Engineer: A leucine sits at the end of a helix, just ahead of the target's closing glycines. The target is a pyridine nucleotide-disulfide oxidoreductase from Mycobacteriaceae, possibly just one domain of it.

Target sequence: MISADDVRGLLRSDEKDAVLVVIEGRAEVIGAGKLASADYRGALEVVSRDDLVRRIGESPSEREVDEQAAQLDTAVSELGG

Starting antibody Fv: VH: QVQLVQSGAEVKKPGSSVKVSCKASGGSGSVYIMSWVRQAPGQGLEWMGWIIPIYQKPNYAQKFQGRVIITADESSNTAYMELNSLKSEDTAVYYCAKVSEPNDDDPPPPGPSGYAIWGQGTMVTVSS VL: DIVLTQTPLSLPVSLGDQASISCRSSQSLQDSKGEDRLHWYLQKPGQSPKLLIYKVSNLFSGVPDRFSGSGSGTDFTLKISRVEAEDLGVYFCSQNDDKGRRTFGAGTKLELK

The two are predicted to dock like this:
């Protein structure tokens, strides 16, 4: 569910206060302001860009990106079984 | 197999706060989601929230939003649940719990979505 | 919130009896994959809950095959084919959504007559 492309997309997003969410079985990067909107009712915020950067930096290696994607995918899987 | 060991029983006055710890040990490694559930005496179970420890990202049951703070310390494999503004109805056993761990060398597959692993519980008594 | 209603709340039995416990949900528990995320726990006096059955009918590791689960959608049943002394305690059903939010039934106390 969470891929390395999703992690890269979060790091590179132009959105203000970007967050990675899970909604309707897919991962998506949005600005945090959209979490209150009708289109994202039911979305689960998984990680903010700021928190991701705090953990792996702004320019992580491909290995670091792959590792975070795997960890996030595991966490999301445990939530939904 | 991972084991969850919680902090000891506490007696608190109304209006105070309590912070319960839950240390994970054993098993294959990281805890990806830690959950908190409580049980008032003679009552059923009530989910309070969960946390993604590696990102300090909590999610709370609406009933506890604003009163509960769930945190984690990744380096010590310990999660914490703090409940503020305690009332007598907060008297309960507080549990940490998680779903099954994956088999050794693989990421967890979608597997049991029930809580397979529970801490021993922490009795919190709120009395004047 | 999804409400789970268990019946009966108390189930007196003799050892060797068949026991049946019902859990009804206020709305369908079926997820996007067509699975019902309905689970059963046993809590013995002074102990933490223990997972017995996950996703309706799957026995958790170490659980004896005298336990079985069935149902779909809103109506679910736990059965014990021959009650043993170690089976006494309180049984809870529980559900989770795809965000890890959970609710529990009020419990059914399985006790000797």
């Amino acid at each position: 569910m969470i891929s390395a492309d999703d992690v890269r997309g979060l790091l590179r997003s132009d959105e203000k206060d970007a967050v990675l969410v899970v909604i309707e079985g897919r991962a998506e990067v949005i600005g945090a302001g959209k979490l209150a909107s009708a289109d994202y009712r039911g979305a689960l915020e998984v990680v903010s860009r700021d928190d991701l950067v705090r953990r792996i930096g702004e320019s992580p290696s491909e290995r670091e990106v792959d590792e975070q994607a795997a960890q996030l995918d595991t966490a999301v899987s445990e939530l939904g079984g | 197999q991972v084991q969850l060991v919680q902090s000891g029983a506490e007696v608190k006055k109304p209006g105070s706060s309590v912070k319960v710890s839950c240390k994970a040990s054993g098993g294959s490694g990281s805890v990806y989601i830690m959950s908190w559930v409580r049980q008032a005496p003679g009552q059923g179970l009530e989910w309070m929230g969960w946390i993604i420890p590696i990102y300090q990202k909590p999610n709370y049951a609406q009933k506890f939003q604003g009163r509960v703070i769930i945190t984690a310390d990744e380096s010590s494999n310990t999660a914490y649940m703090e409940l503020n503004s305690l009332k007598s109805e907060d008297t309960a056993v507080y549990y940490c719990a998680k779903v099954s761990e994956p088999n050794d060398d693989d990421p967890p597959p979608p597997g049991p979505s029930g809580y397979a692993i529970w801490g021993q519980g922490t009795m919190v008594t709120v009395s004047s | 919130d999804i409400v789970l209603t268990q019946t009966p709340l108390s189930l007196p039995v003799s050892l060797g009896d068949q026991a049946s416990i019902s859990c009804r949900s206020s709305q369908s528990l079926q997820d996007s994959k067509g699975e019902d995320r309905l689970h059963w726990y046993l809590q013995k006096p002074g102990q933490s809950p223990k997972l017995l059955i996950y996703k309706v009918s799957n026995l958790f590791s170490g659980v004896p095959d005298r336990f079985s689960g069935s149902g779909s959608g809103t109506d679910f049943t736990l059965k014990i084919s021959r009650v043993e002394a170690e089976d006494l305690g309180v049984y809870f059903c529980s559900q989770n959504d795809d965000k890890g939010r959970r609710t529990f039934g009020a419990g059914t106390k399985l006790e000797l007559k």

Analyst: That is Leu79. Antibody residues carry HC or LC, for heavy or light chain, and are numbered sequentially along each chain; unlabelled residues are the target's. Every structure and outcome here is computed rather than measured.

Engineer: Would HC Ile33→Val, in CDR-H1, make the binder better?

Analyst: Probably, yes. Isoleucine rests against Ala75 and Leu79; valine keeps both and also meets Glu78. The shorter hydrophobic side chain may let the helix settle closer. This becomes the working design.

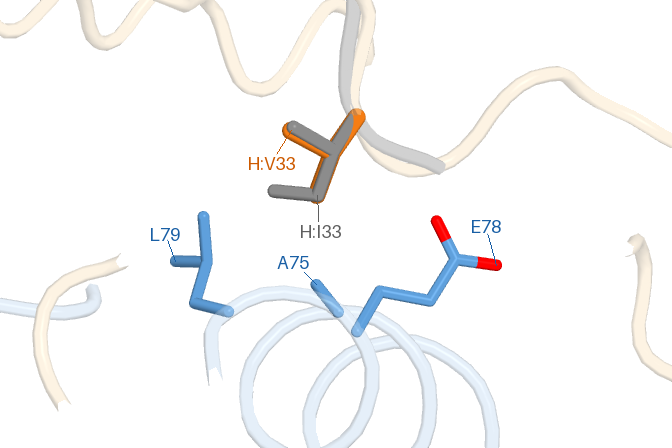
HC Ile33→Val beside Ala75, Glu78 and Leu79, with the old side chain gray, the new one orange and target residues blue. Each close-up shows one of several predicted models, with close polar atoms joined by dashes; only those that persist from model to model count as bonds in the text.

Engineer: Does neighbouring HC Tyr32→Trp leave binding intact?

Analyst: No, it is predicted to impair binding. Tyrosine lies against Gln71, Thr74 and Ala75. Tryptophan trades Ala75 for Glu78, and the HC Val33 backbone gains a hydrogen bond to Glu78, but the larger ring may fit the helix poorly. Tyrosine stays.

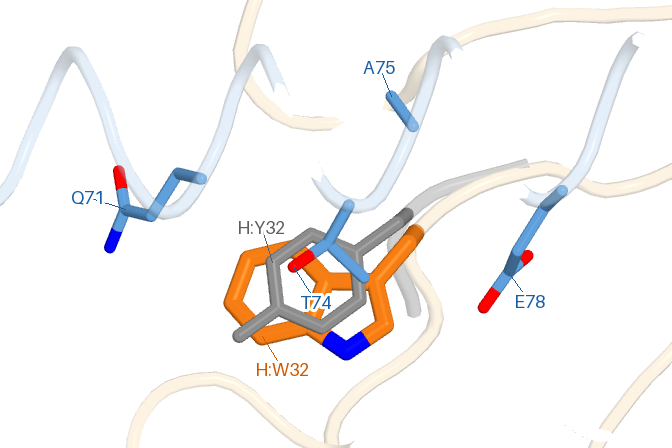
HC Tyr32→Trp with Gln71, Thr74, Ala75 and Glu78.

Engineer: Is HC Lys98→Tyr, in CDR-H3, stronger or weaker than the working design?

Analyst: Much weaker, by prediction, so we drop it. Both side chains only graze Glu78, and HC Val33 again gains its backbone hydrogen bond. Contacts don't explain the loss, though removing a positive charge near glutamate could matter.

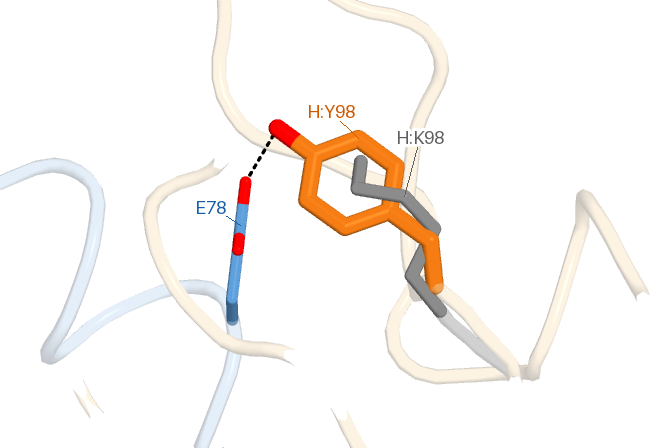
HC Lys98→Tyr near Glu78.

Engineer: Would HC Pro102→Tyr, further along that loop, help?

Analyst: Probably not; it looks unchanged. Proline leans on Thr74, while tyrosine finds no lasting partner, suggesting that contact contributes little. We keep proline.

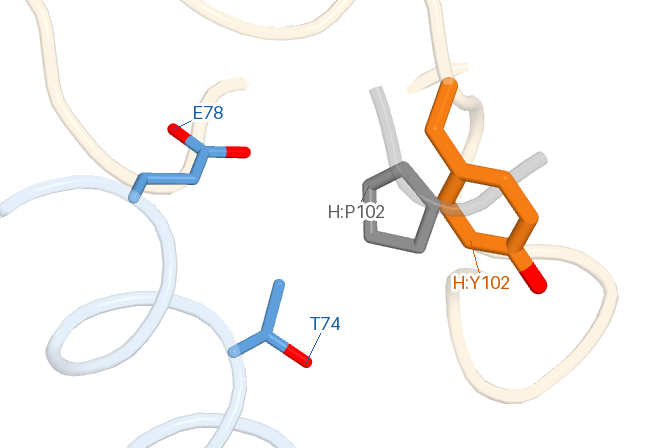
HC Pro102→Tyr with Thr74 and Glu78.

Engineer: Does binding survive LC Asp97→Glu, in CDR-L3?

Analyst: It is predicted to suffer, so aspartate stays. Aspartate brushes Leu79 and Gly80; glutamate makes no stable contact, and LC Lys99 comes off Leu44. The charge is the same, so the extra length may disturb the loop.

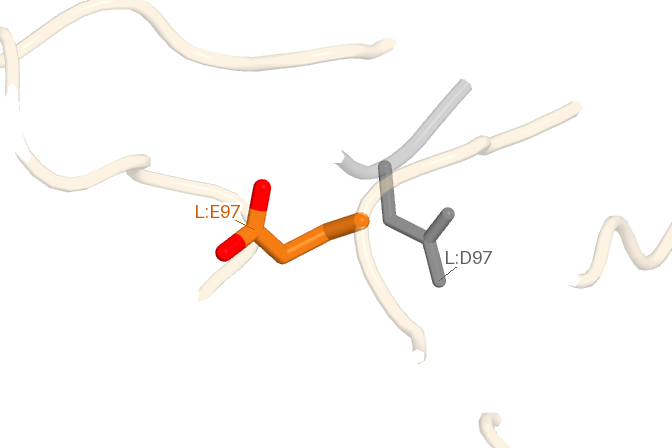
LC Asp97→Glu, with no target residue close enough to draw.

Engineer: Which describes HC Tyr32→Asn, stronger or weaker?

Analyst: Neither; predicted binding is equivalent. Asparagine gives up Gln71, keeps Thr74 and Ala75, and hydrogen-bonds to Glu78. That polar contact may offset the missing ring. The working design stands.

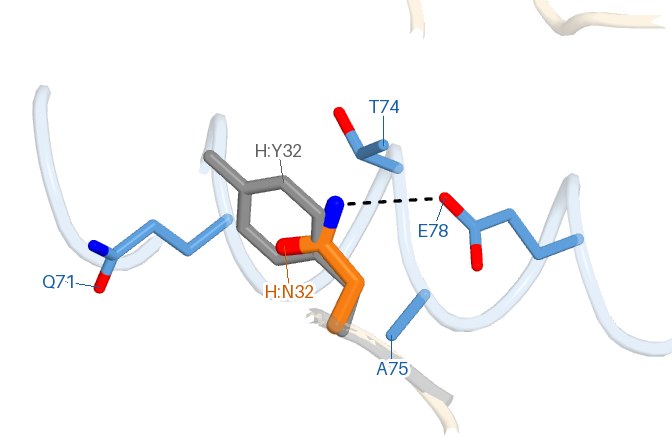
HC Tyr32→Asn with Gln71, Thr74, Ala75 and Glu78.

Engineer: Would HC Val33→Met improve things?

Analyst: Probably not; it looks worse. Methionine keeps Glu78 and Leu79 but loses Ala75. Contacts appear, including its backbone hydrogen bond and an HC Lys98 salt bridge to Glu78, but LC Gly100 loses its backbone bond to Leu79. The longer side chain seems to displace the helix end. Valine stays.

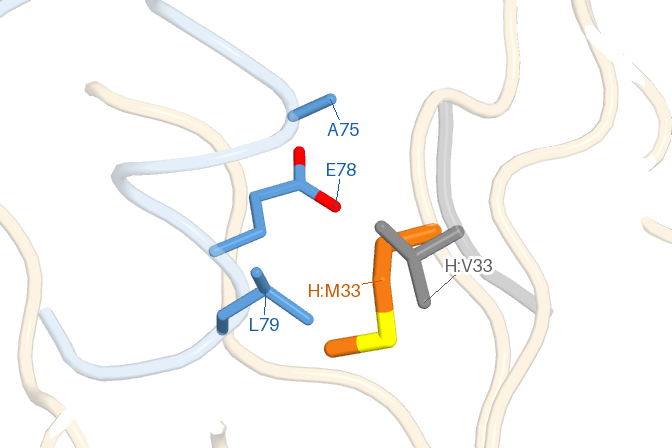
HC Val33→Met with Ala75, Glu78 and Leu79.

Engineer: Does HC Val33→Lys preserve binding?

Analyst: No, predicted binding falls sharply, and we discard it. Valine nestles against Ala75, Glu78 and Leu79, whereas lysine yields no reliable bound structure. A long, charged side chain probably suits this snug, largely hydrophobic spot badly.

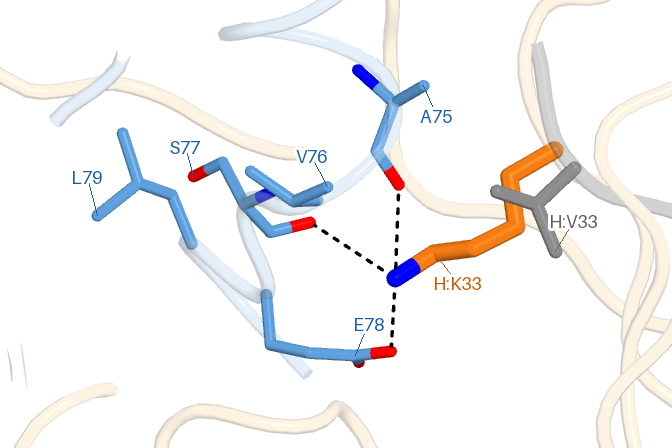
HC Val33→Lys beside the target stretch from Ala75 to Leu79.

Engineer: In CDR-H2, does HC Tyr55→Arg give a stronger binder or a weaker one?

Analyst: A far weaker one, as modelled. Tyrosine packs among Val47, Asp51, Leu52, Arg55 and Leu72, and hydrogen-bonds to Gln68. Arginine abandons them for a salt bridge with Glu45, which HC Lys57 loses. Vacating that pocket is the likely cost, so tyrosine remains.

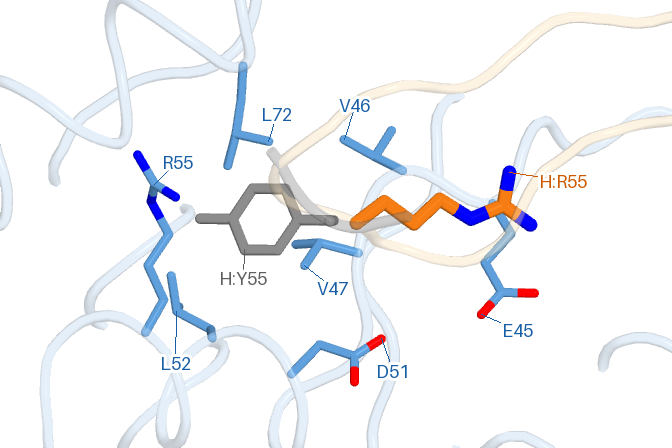
HC Tyr55→Arg with Glu45, Val47, Asp51, Leu52, Arg55 and Leu72.

Engineer: Would HC Tyr32→His make a better binder?

Analyst: Probably, yes, and it joins the working design. Histidine touches Gln71, Thr74 and Ala75 just as tyrosine does, so contacts alone don't explain the gain. A compact polar ring may suit this partly polar helix face.

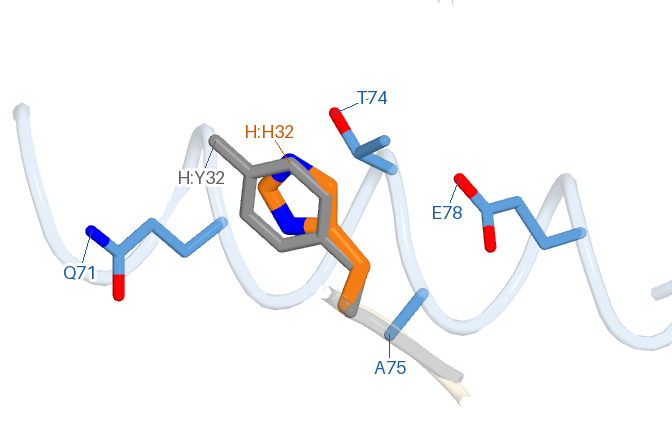
HC Tyr32→His with Gln71, Thr74, Ala75 and Glu78.

Engineer: Does LC Gly100→Val, in CDR-L3, leave binding intact?

Analyst: No, the predicted damage is large. Glycine makes a backbone-to-backbone hydrogen bond with Leu79; valine merely presses against it. The heavy chain gains contacts with Glu78, but LC Arg37 and LC Asp98 lose hydrogen bonds to Gly80 and Gly81. A side chain here probably crowds the target's tail. We keep glycine.

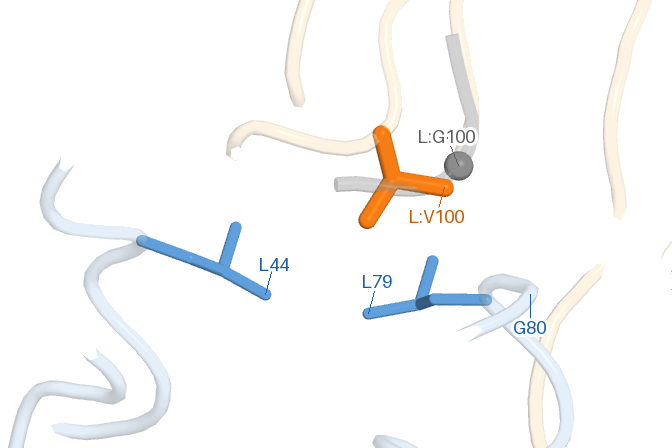
LC Gly100→Val with Leu44, Leu79 and Gly80.

Engineer: Is HC Trp50→Met, in CDR-H2, stronger or weaker?

Analyst: Far weaker, in the prediction. Methionine still reaches Leu44 and Leu79, though LC Asp98 loses its backbone bond to Gly81. A flexible chain probably cannot support both leucines as the broad, rigid ring does. Tryptophan stays.

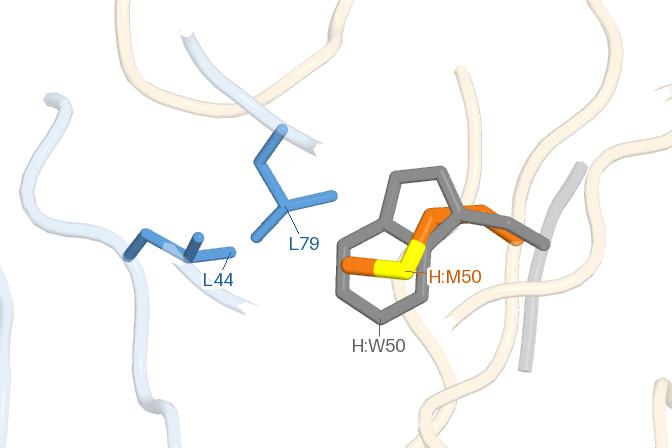
HC Trp50→Met with Leu44 and Leu79.

Engineer: Would LC Asp97→His be an improvement?

Analyst: Probably not; it looks worse and is dropped. Aspartate's faint contact with Leu79 and Gly80 disappears, along with hydrogen bonds from LC Asp98 to Gly81 and LC Lys99 to Gly42. As with glutamate, the neighbours suffer, suggesting aspartate helps shape the loop.

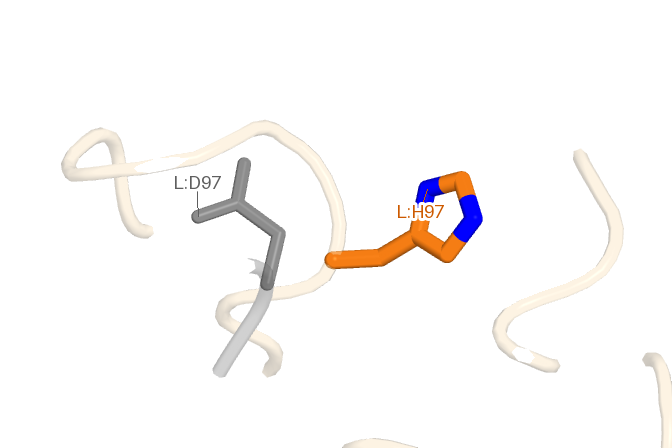
LC Asp97→His, with no target residue within drawing range.

Engineer: Does binding hold up with HC Lys57→Thr, in CDR-H2?

Analyst: Yes, and it is predicted to improve, so we carry it forward. Lysine forms a salt bridge with Glu45. Threonine gives that up but still touches Glu45, packs against Val46 and hydrogen-bonds to its backbone. HC Ile52 also reaches Val46, while HC Tyr55 leaves Asp51. A close fit to this strand may outweigh the charge pair.

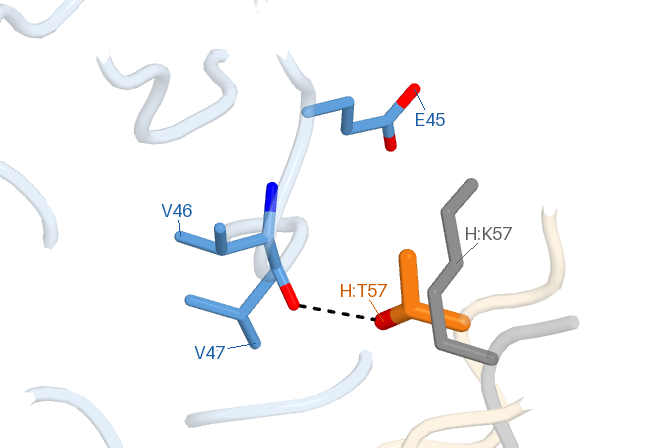
HC Lys57→Thr with Glu45, Val46 and Val47.

Engineer: Which fits LC Asp98→Pro, in CDR-L3, stronger or weaker?

Analyst: Weaker, by prediction, so aspartate remains. It lightly touches Leu44, Leu79, Gly80 and Gly81; proline grazes only Leu44. LC Lys99 picks up Arg41 and Ala43, but HC Ile52 and HC Thr57 lose their packing on the strand. Proline's constrained backbone may shift how the antibody sits.

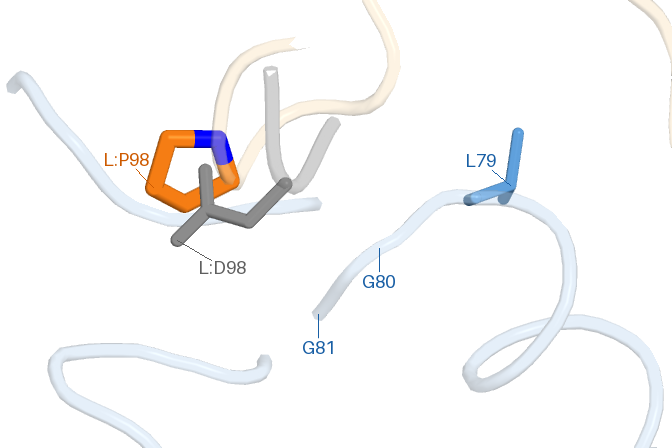
LC Asp98→Pro with Leu79, Gly80 and Gly81.

Engineer: Would HC Val99→Ile, in CDR-H3, strengthen binding?

Analyst: Probably not; it looks about the same. Either residue rests on Glu78, and the added carbon finds no new partner. Valine stays.

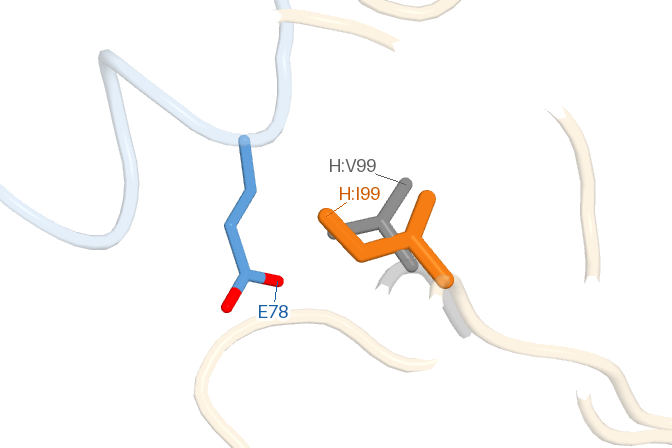
HC Val99→Ile beside Glu78.

Engineer: Does HC Trp50→Tyr leave binding intact?

Analyst: No, predicted binding drops steeply. Tyrosine holds Leu79 but loses Leu44, and HC Ile52 and HC Thr57 lose their strand packing. Together with methionine, this suggests that neither hydrophobicity nor a ring alone replaces tryptophan's size and shape. We drop it.

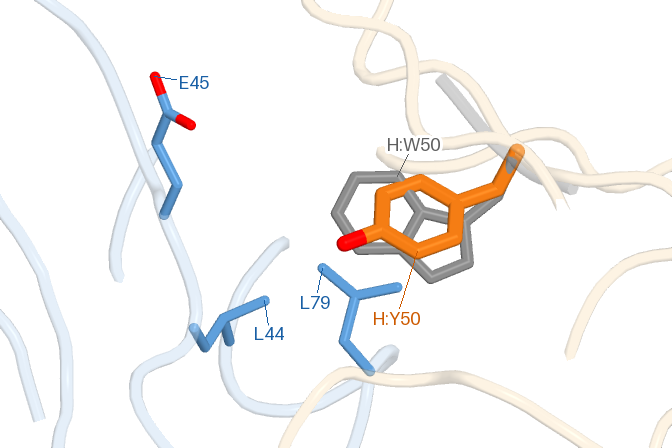
HC Trp50→Tyr with Leu44, Glu45 and Leu79.

Engineer: Is HC Tyr55→Gln stronger or weaker than the working design?

Analyst: Much weaker, as computed, so tyrosine stays. Glutamine only skims Glu45, Val46, Val47 and Asp51, giving up the packing with Leu52, Arg55 and Leu72 and the hydrogen bond to Gln68. Like arginine, it seems unable to fill the pocket as the ring does.

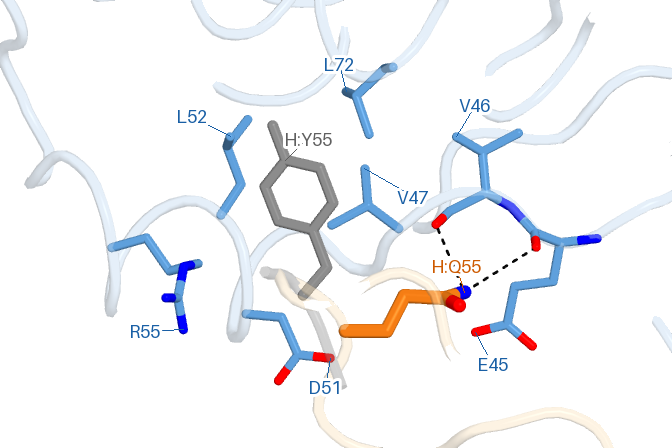
HC Tyr55→Gln with Glu45, Val46, Val47, Asp51, Leu52, Arg55 and Leu72.

Engineer: Which design comes out best overall?

Analyst: The one combining HC Ile33→Val, HC Tyr32→His and HC Lys57→Thr. It is predicted to bind far better than the start, with a confidently modelled interface.

Final sequence: VH: QVQLVQSGAEVKKPGSSVKVSCKASGGSGSVHVMSWVRQAPGQGLEWMGWIIPIYQTPNYAQKFQGRVIITADESSNTAYMELNSLKSEDTAVYYCAKVSEPNDDDPPPPGPSGYAIWGQGTMVTVSS VL: DIVLTQTPLSLPVSLGDQASISCRSSQSLQDSKGEDRLHWYLQKPGQSPKLLIYKVSNLFSGVPDRFSGSGSGTDFTLKISRVEAEDLGVYFCSQNDDKGRRTFGAGTKLELK

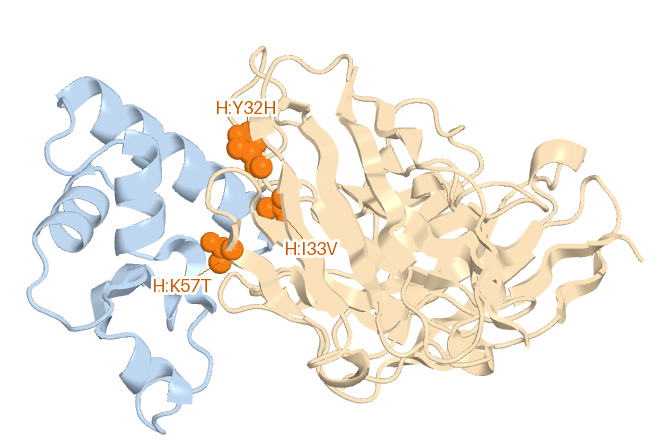
The final complex, with the target pale blue, the binder pale orange and side chains that differ from the start as orange spheres.

Engineer: So what does this target want from a binder?

Analyst: The predictions favor large aromatics at the hydrophobic sites: HC Trp50 across Leu44 and Leu79, and HC Tyr55 among Val47, Leu52, Arg55 and Leu72, hydrogen-bonded to Gln68. Around them, they favor compact residues: hydrophobic HC Val33 against Ala75 and Leu79, HC Thr57 bonded to the Val46 backbone, and HC His32, which hydrogen-bonds to Gln71 and Glu78 in the final model. LC Gly100 and LC Arg37 hold the backbone of the target's tail.

They also favor keeping HC Lys98, LC Asp97 and LC Asp98, however faint their contacts, while HC Val99 and HC Pro102 tolerate the mutations tried. Avoid long or charged side chains at HC position 33, extra bulk at HC position 32 or LC position 100, and giving up either aromatic anchor, even for a salt bridge.